Designing a nanobody against a Spirochaetota cofactor biosynthesis protein

A tryptophan in a loop marks one edge of this binding site, beside an arginine and a run of nonpolar side chains. The target is a dinitrogenase iron-molybdenum cofactor biosynthesis domain-containing protein from Spirochaetota, and the binder is a nanobody. All structures and changes in binding here come from computation, not experiment.

Target sequence: MKTAITIWNGRVAPVFDVARQCLLIENESRLEVPIPDGSAAFKASFFGDHSVSRVLCGAISREYENALVVSGIEVISFIAGPLEQVLDAWRAGNLVQAHFSMPGCGCRRRRCRNRGQGHSLNR

Starting nanobody: QVQLQESGGGLVQTGGSLRLSCKASGRTSNLYMVAWSRQAPGKQREFVASIFWGDGSTYYSGSVKGRFTVSRDNAKETVYLQMNDLKPEDSAVYYCAAIVIPPGSSDGGYNTYWGRGTQVTVSS

Numbering runs sequentially along each chain, without an antibody scheme. Each design is made from, and compared with, the best design so far.

1. Will the target be bound less tightly after Thr112Asp? The binder's Thr112, in the CDR3 loop, grazes target Ala80. Prediction: Yes, less tightly. The nanobody adopts a different pose, with Asp112 just reaching target Pro103 and Cys105. A carboxylate is costly to shield from water and may suit these nonpolar surroundings poorly.

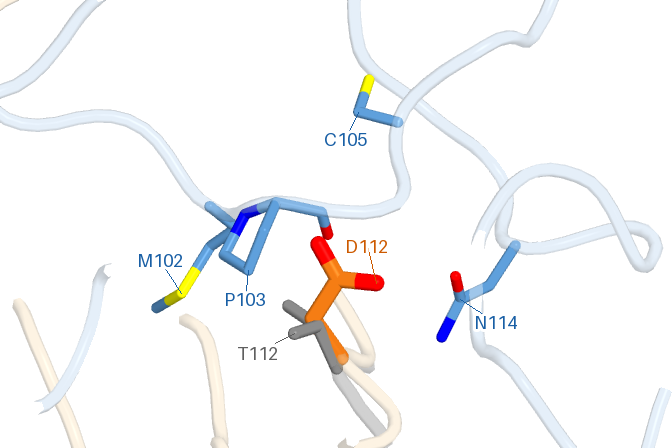
Thr112Asp, overlaid on the new pose near target Met102, Pro103 and Cys105, with the old side chain gray, the new one orange and target residues blue. Dashes in these pictures mark polar contacts in a single prediction; the text follows the consensus of the predictions, so the two can differ.

2. Does Ile101Phe raise, lower or preserve binding? Ile101, in CDR3, rests against the target's Trp8. Prediction: It lowers it. Phe101 still lies against Trp8, but the pose shifts. Two aromatic rings can pair well, yet here the larger, flatter side chain may fit only by displacing the loop.

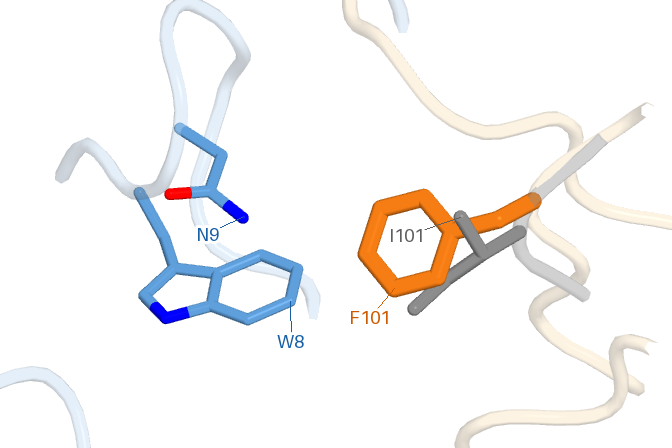
Ile101Phe beside target Trp8 and Asn9.

3. What does Asn111Ser do to binding? This CDR3 asparagine has no consistent contact with the target. Prediction: Decline. Serine makes none either, while the binder's framework Tyr95 loses its contact with target Gly104. The effect seems indirect, and the local contacts do not explain it.

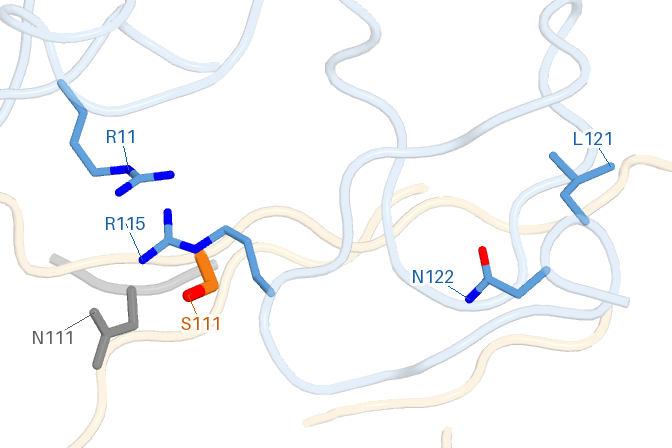
Asn111Ser with target Arg11, Arg115, Leu121 and Asn122.

4. Up, down or flat: how does Gly109Asp affect binding? Gly109, in CDR3, brushes the target's Asn9 and Arg11. Prediction: Down, sharply. The pose shifts and Asp109 only skims target His99. Binder Ser106 gains a backbone hydrogen bond to target Gln85, but binder Tyr110 loses its packing on Trp8 and Arg11 and its backbone hydrogen bond to Arg11. Glycine may allow a loop shape that aspartate disfavors.

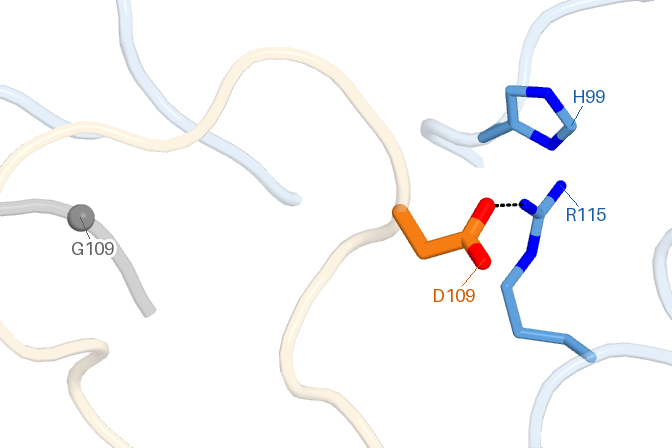
Gly109Asp, overlaid on the new pose, with target His99 and Arg115.

5. Suppose Gly109Glu replaces that same glycine near target Asn9 and Arg11. Does binding drop? Prediction: Yes, it drops, though less than with aspartate. The pose shifts, and Glu109 touches Arg11 only lightly, forming no salt bridge. Both acids suggest that glycine's small size or flexibility is worth more here than a charge opposite to the arginine's.

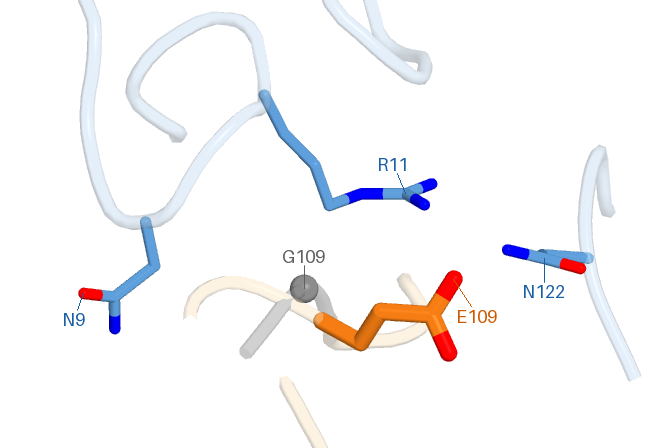
Gly109Glu with target Asn9, Arg11 and Asn122.

6. How does affinity change with Asp107Ser? Asp107, in CDR3, makes glancing contact with target Asn9. Prediction: Affinity falls. Ser107 has no lasting contact, the pose moves, and binder Tyr95 comes away from target Gly104. The aspartate may help position the loop, or its charge may complement the target's many arginines.

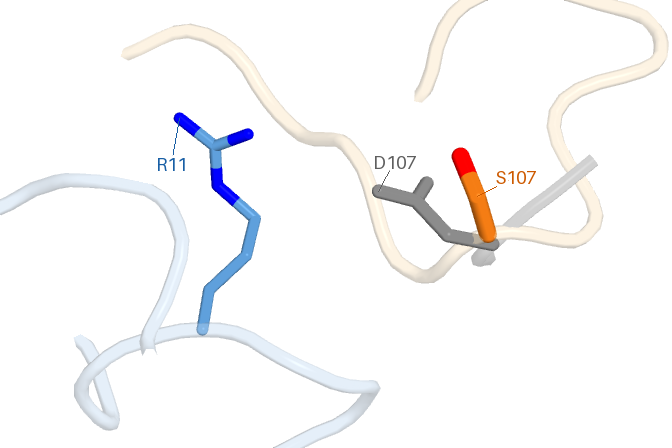
Asp107Ser near target Arg11.

7. Will the target be held less tightly after Tyr110Gln? This CDR3 tyrosine packs against target Trp8, Arg11 and Pro14, and forms hydrogen bonds from its own backbone to Arg11 and to the backbone of Val12. Prediction: No, more tightly. Gln110 only grazes Arg11, but the pose shifts and other binder residues form hydrogen bonds: Tyr32 to Trp8, and both Asn111 and the Gly109 backbone to Arg11. Binder Arg45 loses its bond to the backbone of target Gly104. Removing the ring perhaps lets its neighbors settle better, so even a residue rich in contacts can be worth replacing. Tyr110Gln is carried forward.

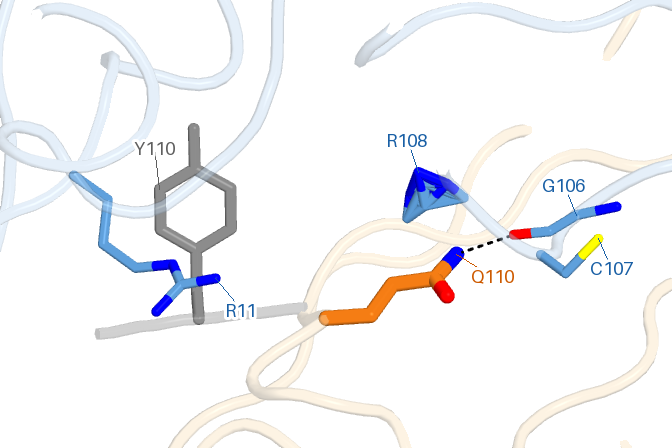
Tyr110Gln, overlaid on the new pose, with target Arg11, Gly106, Cys107 and Arg108.

8. Does Pro103Gln raise, lower or preserve binding? In the best design so far, the binder's Pro103, in CDR3, leans on target Arg11. Prediction: It raises it. Gln103 has no steady contact, but the pose shifts and the adjacent binder Pro102 takes over against Arg11. Freeing the backbone from one of two consecutive prolines may let the other sit more comfortably. Pro103Gln is kept alongside Tyr110Gln.

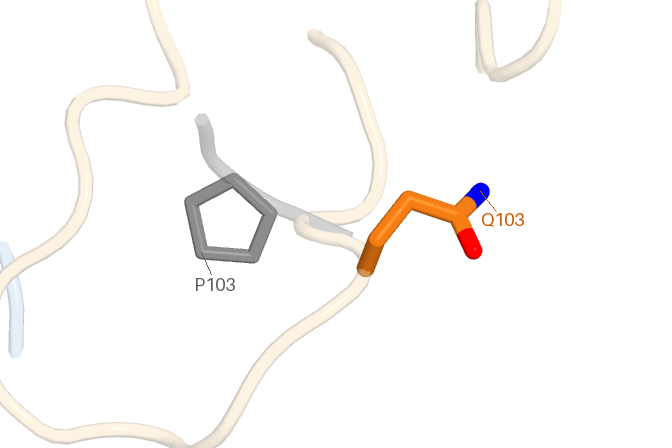
Pro103Gln, overlaid on the new pose, with no target residue close enough to be drawn.

9. What verdict describes the effect of Gly108Asp on binding? This CDR3 glycine now lightly touches target Gln85 and Arg123. Prediction: Decline, and a large one. No reliable pose emerges, so there are no new contacts to inspect. As at position 109, the loop may need glycine's flexibility or lack of bulk.

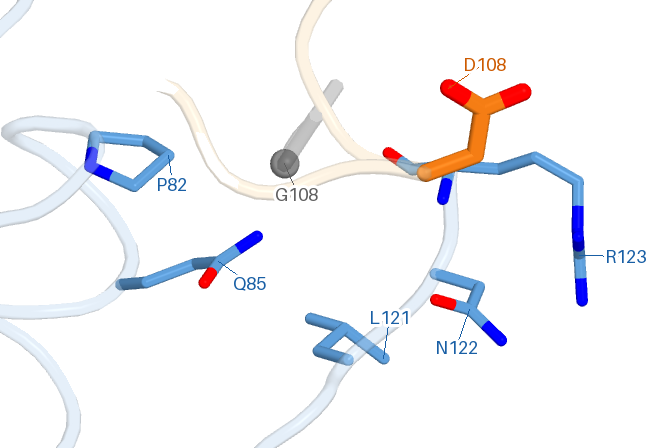
Gly108Asp, laid onto the earlier pose, with target Pro82, Gln85 and Arg123.

10. Does binding go up, down or stay flat with Ile101Leu? The CDR3 isoleucine still sits against target Trp8. Prediction: Down, steeply. The variant cannot be placed on the target with confidence. Leucine differs from isoleucine only in where it branches, and the contacts offer no explanation for so large an effect.

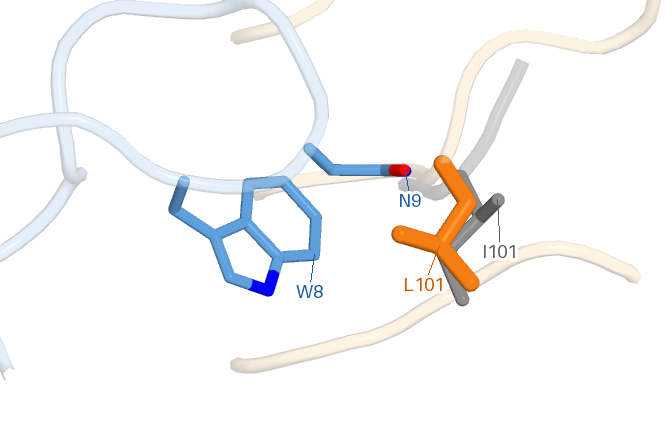
Ile101Leu, laid onto the earlier pose, beside target Trp8 and Asn9.

11. Assume Phe52Pro is introduced in CDR2, where the phenylalanine covers target Val18. Does binding drop? Prediction: Yes, it drops a long way. No trustworthy pose is found. Proline removes both the aromatic surface and a backbone hydrogen bond donor, so it probably gives up nonpolar packing and may distort CDR2 as well.

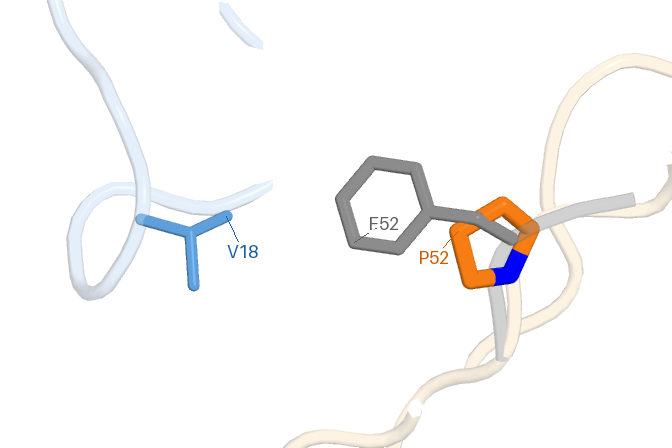
Phe52Pro, laid onto the earlier pose, beside target Val18.

12. What happens to affinity with Asp107Trp? In the best design so far, this CDR3 aspartate lies against Arg123, the target's last residue. Prediction: Affinity falls steeply. The model settles on no convincing pose. Tryptophan removes a negative charge beside an arginine and adds considerable bulk, and either change could unsettle the loop.

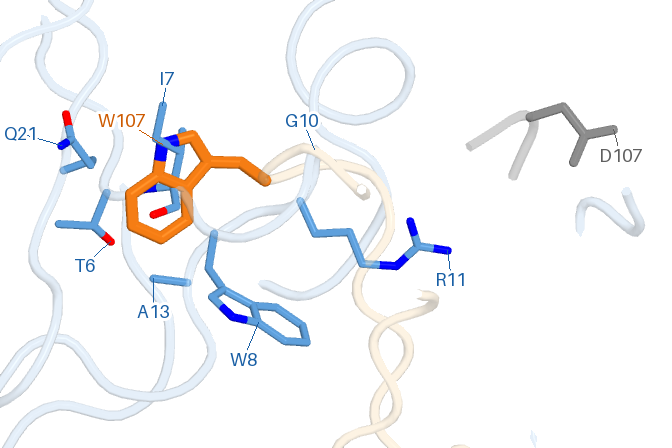
Asp107Trp, laid onto the earlier pose, with target residues including Trp8, Gly10 and Arg11.

13. Will binding be looser after Asp107Tyr, at the same position against target Arg123? Prediction: Yes, much looser. Again the pose is too uncertain to read. Serine, tryptophan and tyrosine all fare worse than aspartate, so bulk alone is an unlikely explanation. The charge they all lack, or aspartate's ability to shape a turn, may be what matters.

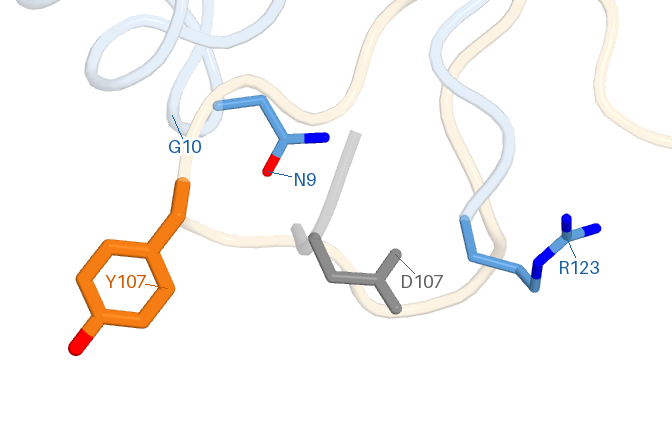
Asp107Tyr, laid onto the earlier pose, with target Asn9, Gly10 and Arg123.

14. Is binding raised, lowered or preserved by Ala35Tyr? Ala35, at the end of CDR1, only just reaches target Val15. Prediction: Raised. Tyr35 packs against target Val15 and Ala59, while the binder's Arg45 and Tyr95 both gain contact with target Met102. The ring likely fills a nonpolar gap that alanine's methyl group leaves open. Ala35Tyr joins the two glutamines in the best design so far.

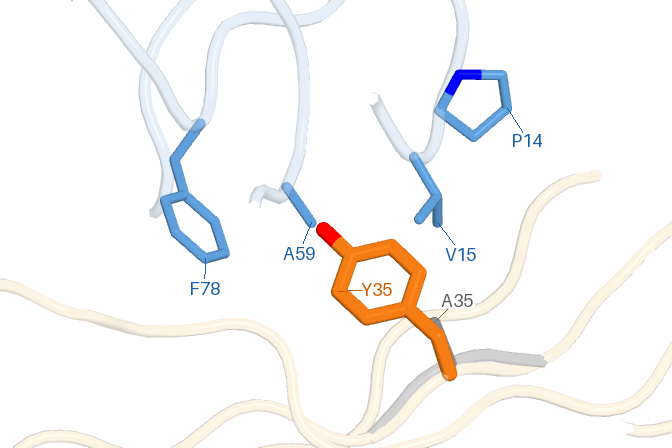
Ala35Tyr among target Pro14, Val15, Ala59 and Phe78.

15. What change in binding follows Gly54Ser? This CDR2 glycine makes no persistent contact with the target. Prediction: None, or close to it. Ser54 also stays clear, and although binder Ile101 gains packing against target Trp8, there is no evident benefit. A small polar side chain seems tolerated away from the interface. The mutation is not kept.

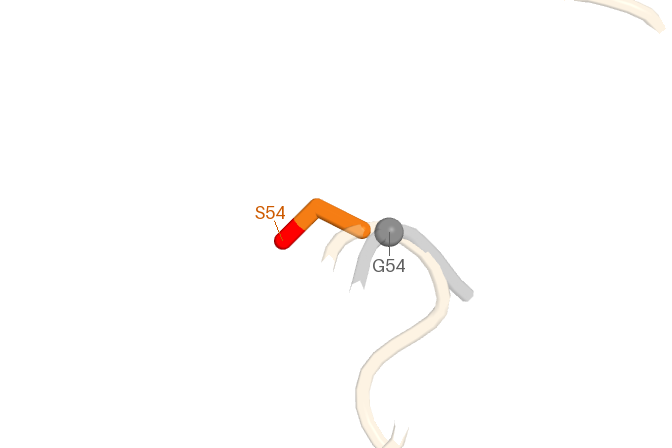
Gly54Ser, with no target residue near enough to be shown.

16. Up, down or flat: what does Ile101Leu do with Tyr35 in place? Here the binder's Ile101 merely brushes target Asn9. Prediction: Roughly flat. Leu101 packs against target Trp8, while binder Tyr95 loses contact with target Met102. The same mutation is very damaging in design 10, whose background differs only in lacking Tyr35. That tyrosine may anchor the complex enough to make position 101 less critical. Isoleucine stays.

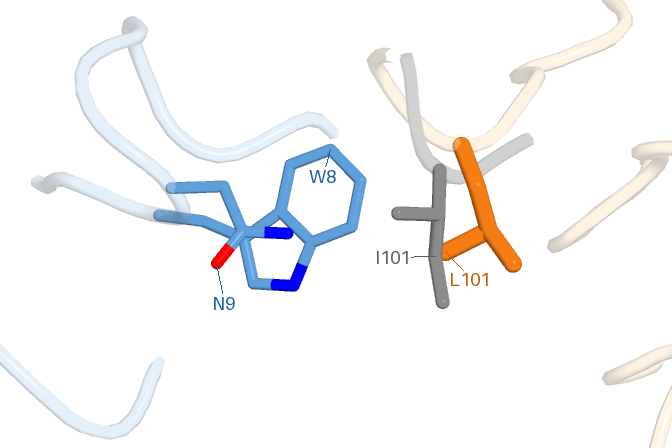
Ile101Leu beside target Trp8 and Asn9.

The best design overall is design 14, carrying Ala35Tyr/Pro103Gln/Tyr110Gln. It is predicted to bind far better than the starting nanobody, and its interface is modelled with confidence.

Final nanobody: QVQLQESGGGLVQTGGSLRLSCKASGRTSNLYMVYWSRQAPGKQREFVASIFWGDGSTYYSGSVKGRFTVSRDNAKETVYLQMNDLKPEDSAVYYCAAIVIPQGSSDGGQNTYWGRGTQVTVSS

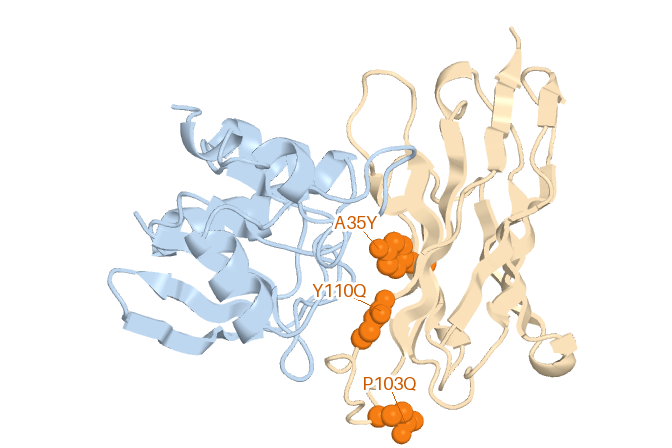
The final complex, with the target pale blue, the binder pale orange and the side chains of Ala35Tyr/Pro103Gln/Tyr110Gln as orange spheres.

What does this target want from a binder? The predictions favor broad nonpolar coverage, much of it from the framework. Binder Tyr35 and Phe47 cover target Val15 and Ala59, with Met33 also on Val15 and Phe47 making a backbone hydrogen bond to target Ile60. Binder Ser37, Arg45, Tyr95 and Trp114 together meet the target's Phe78, Ala80, Met102 and Pro103. Binder Tyr59 lies against target Asp17 and Val18, and binder Glu46 forms a salt bridge with target Arg62. Of these positions only 35 is varied, and it favors an aromatic ring over a methyl group.

At the target's Trp8, the modelled interface uses binder Tyr32 and Ile99, and at Arg11 it uses Pro102, Asn111 and the Gly109 backbone. Glutamines at binder positions 103 and 110 appear to help by letting those neighbors settle. The predictions also favor keeping Phe52, Asp107, Asn111 and an aliphatic residue at 101, with isoleucine the safer choice. They argue against acidic side chains in place of Gly108, Gly109 or Thr112, large rings at 101 or 107, and proline at 52.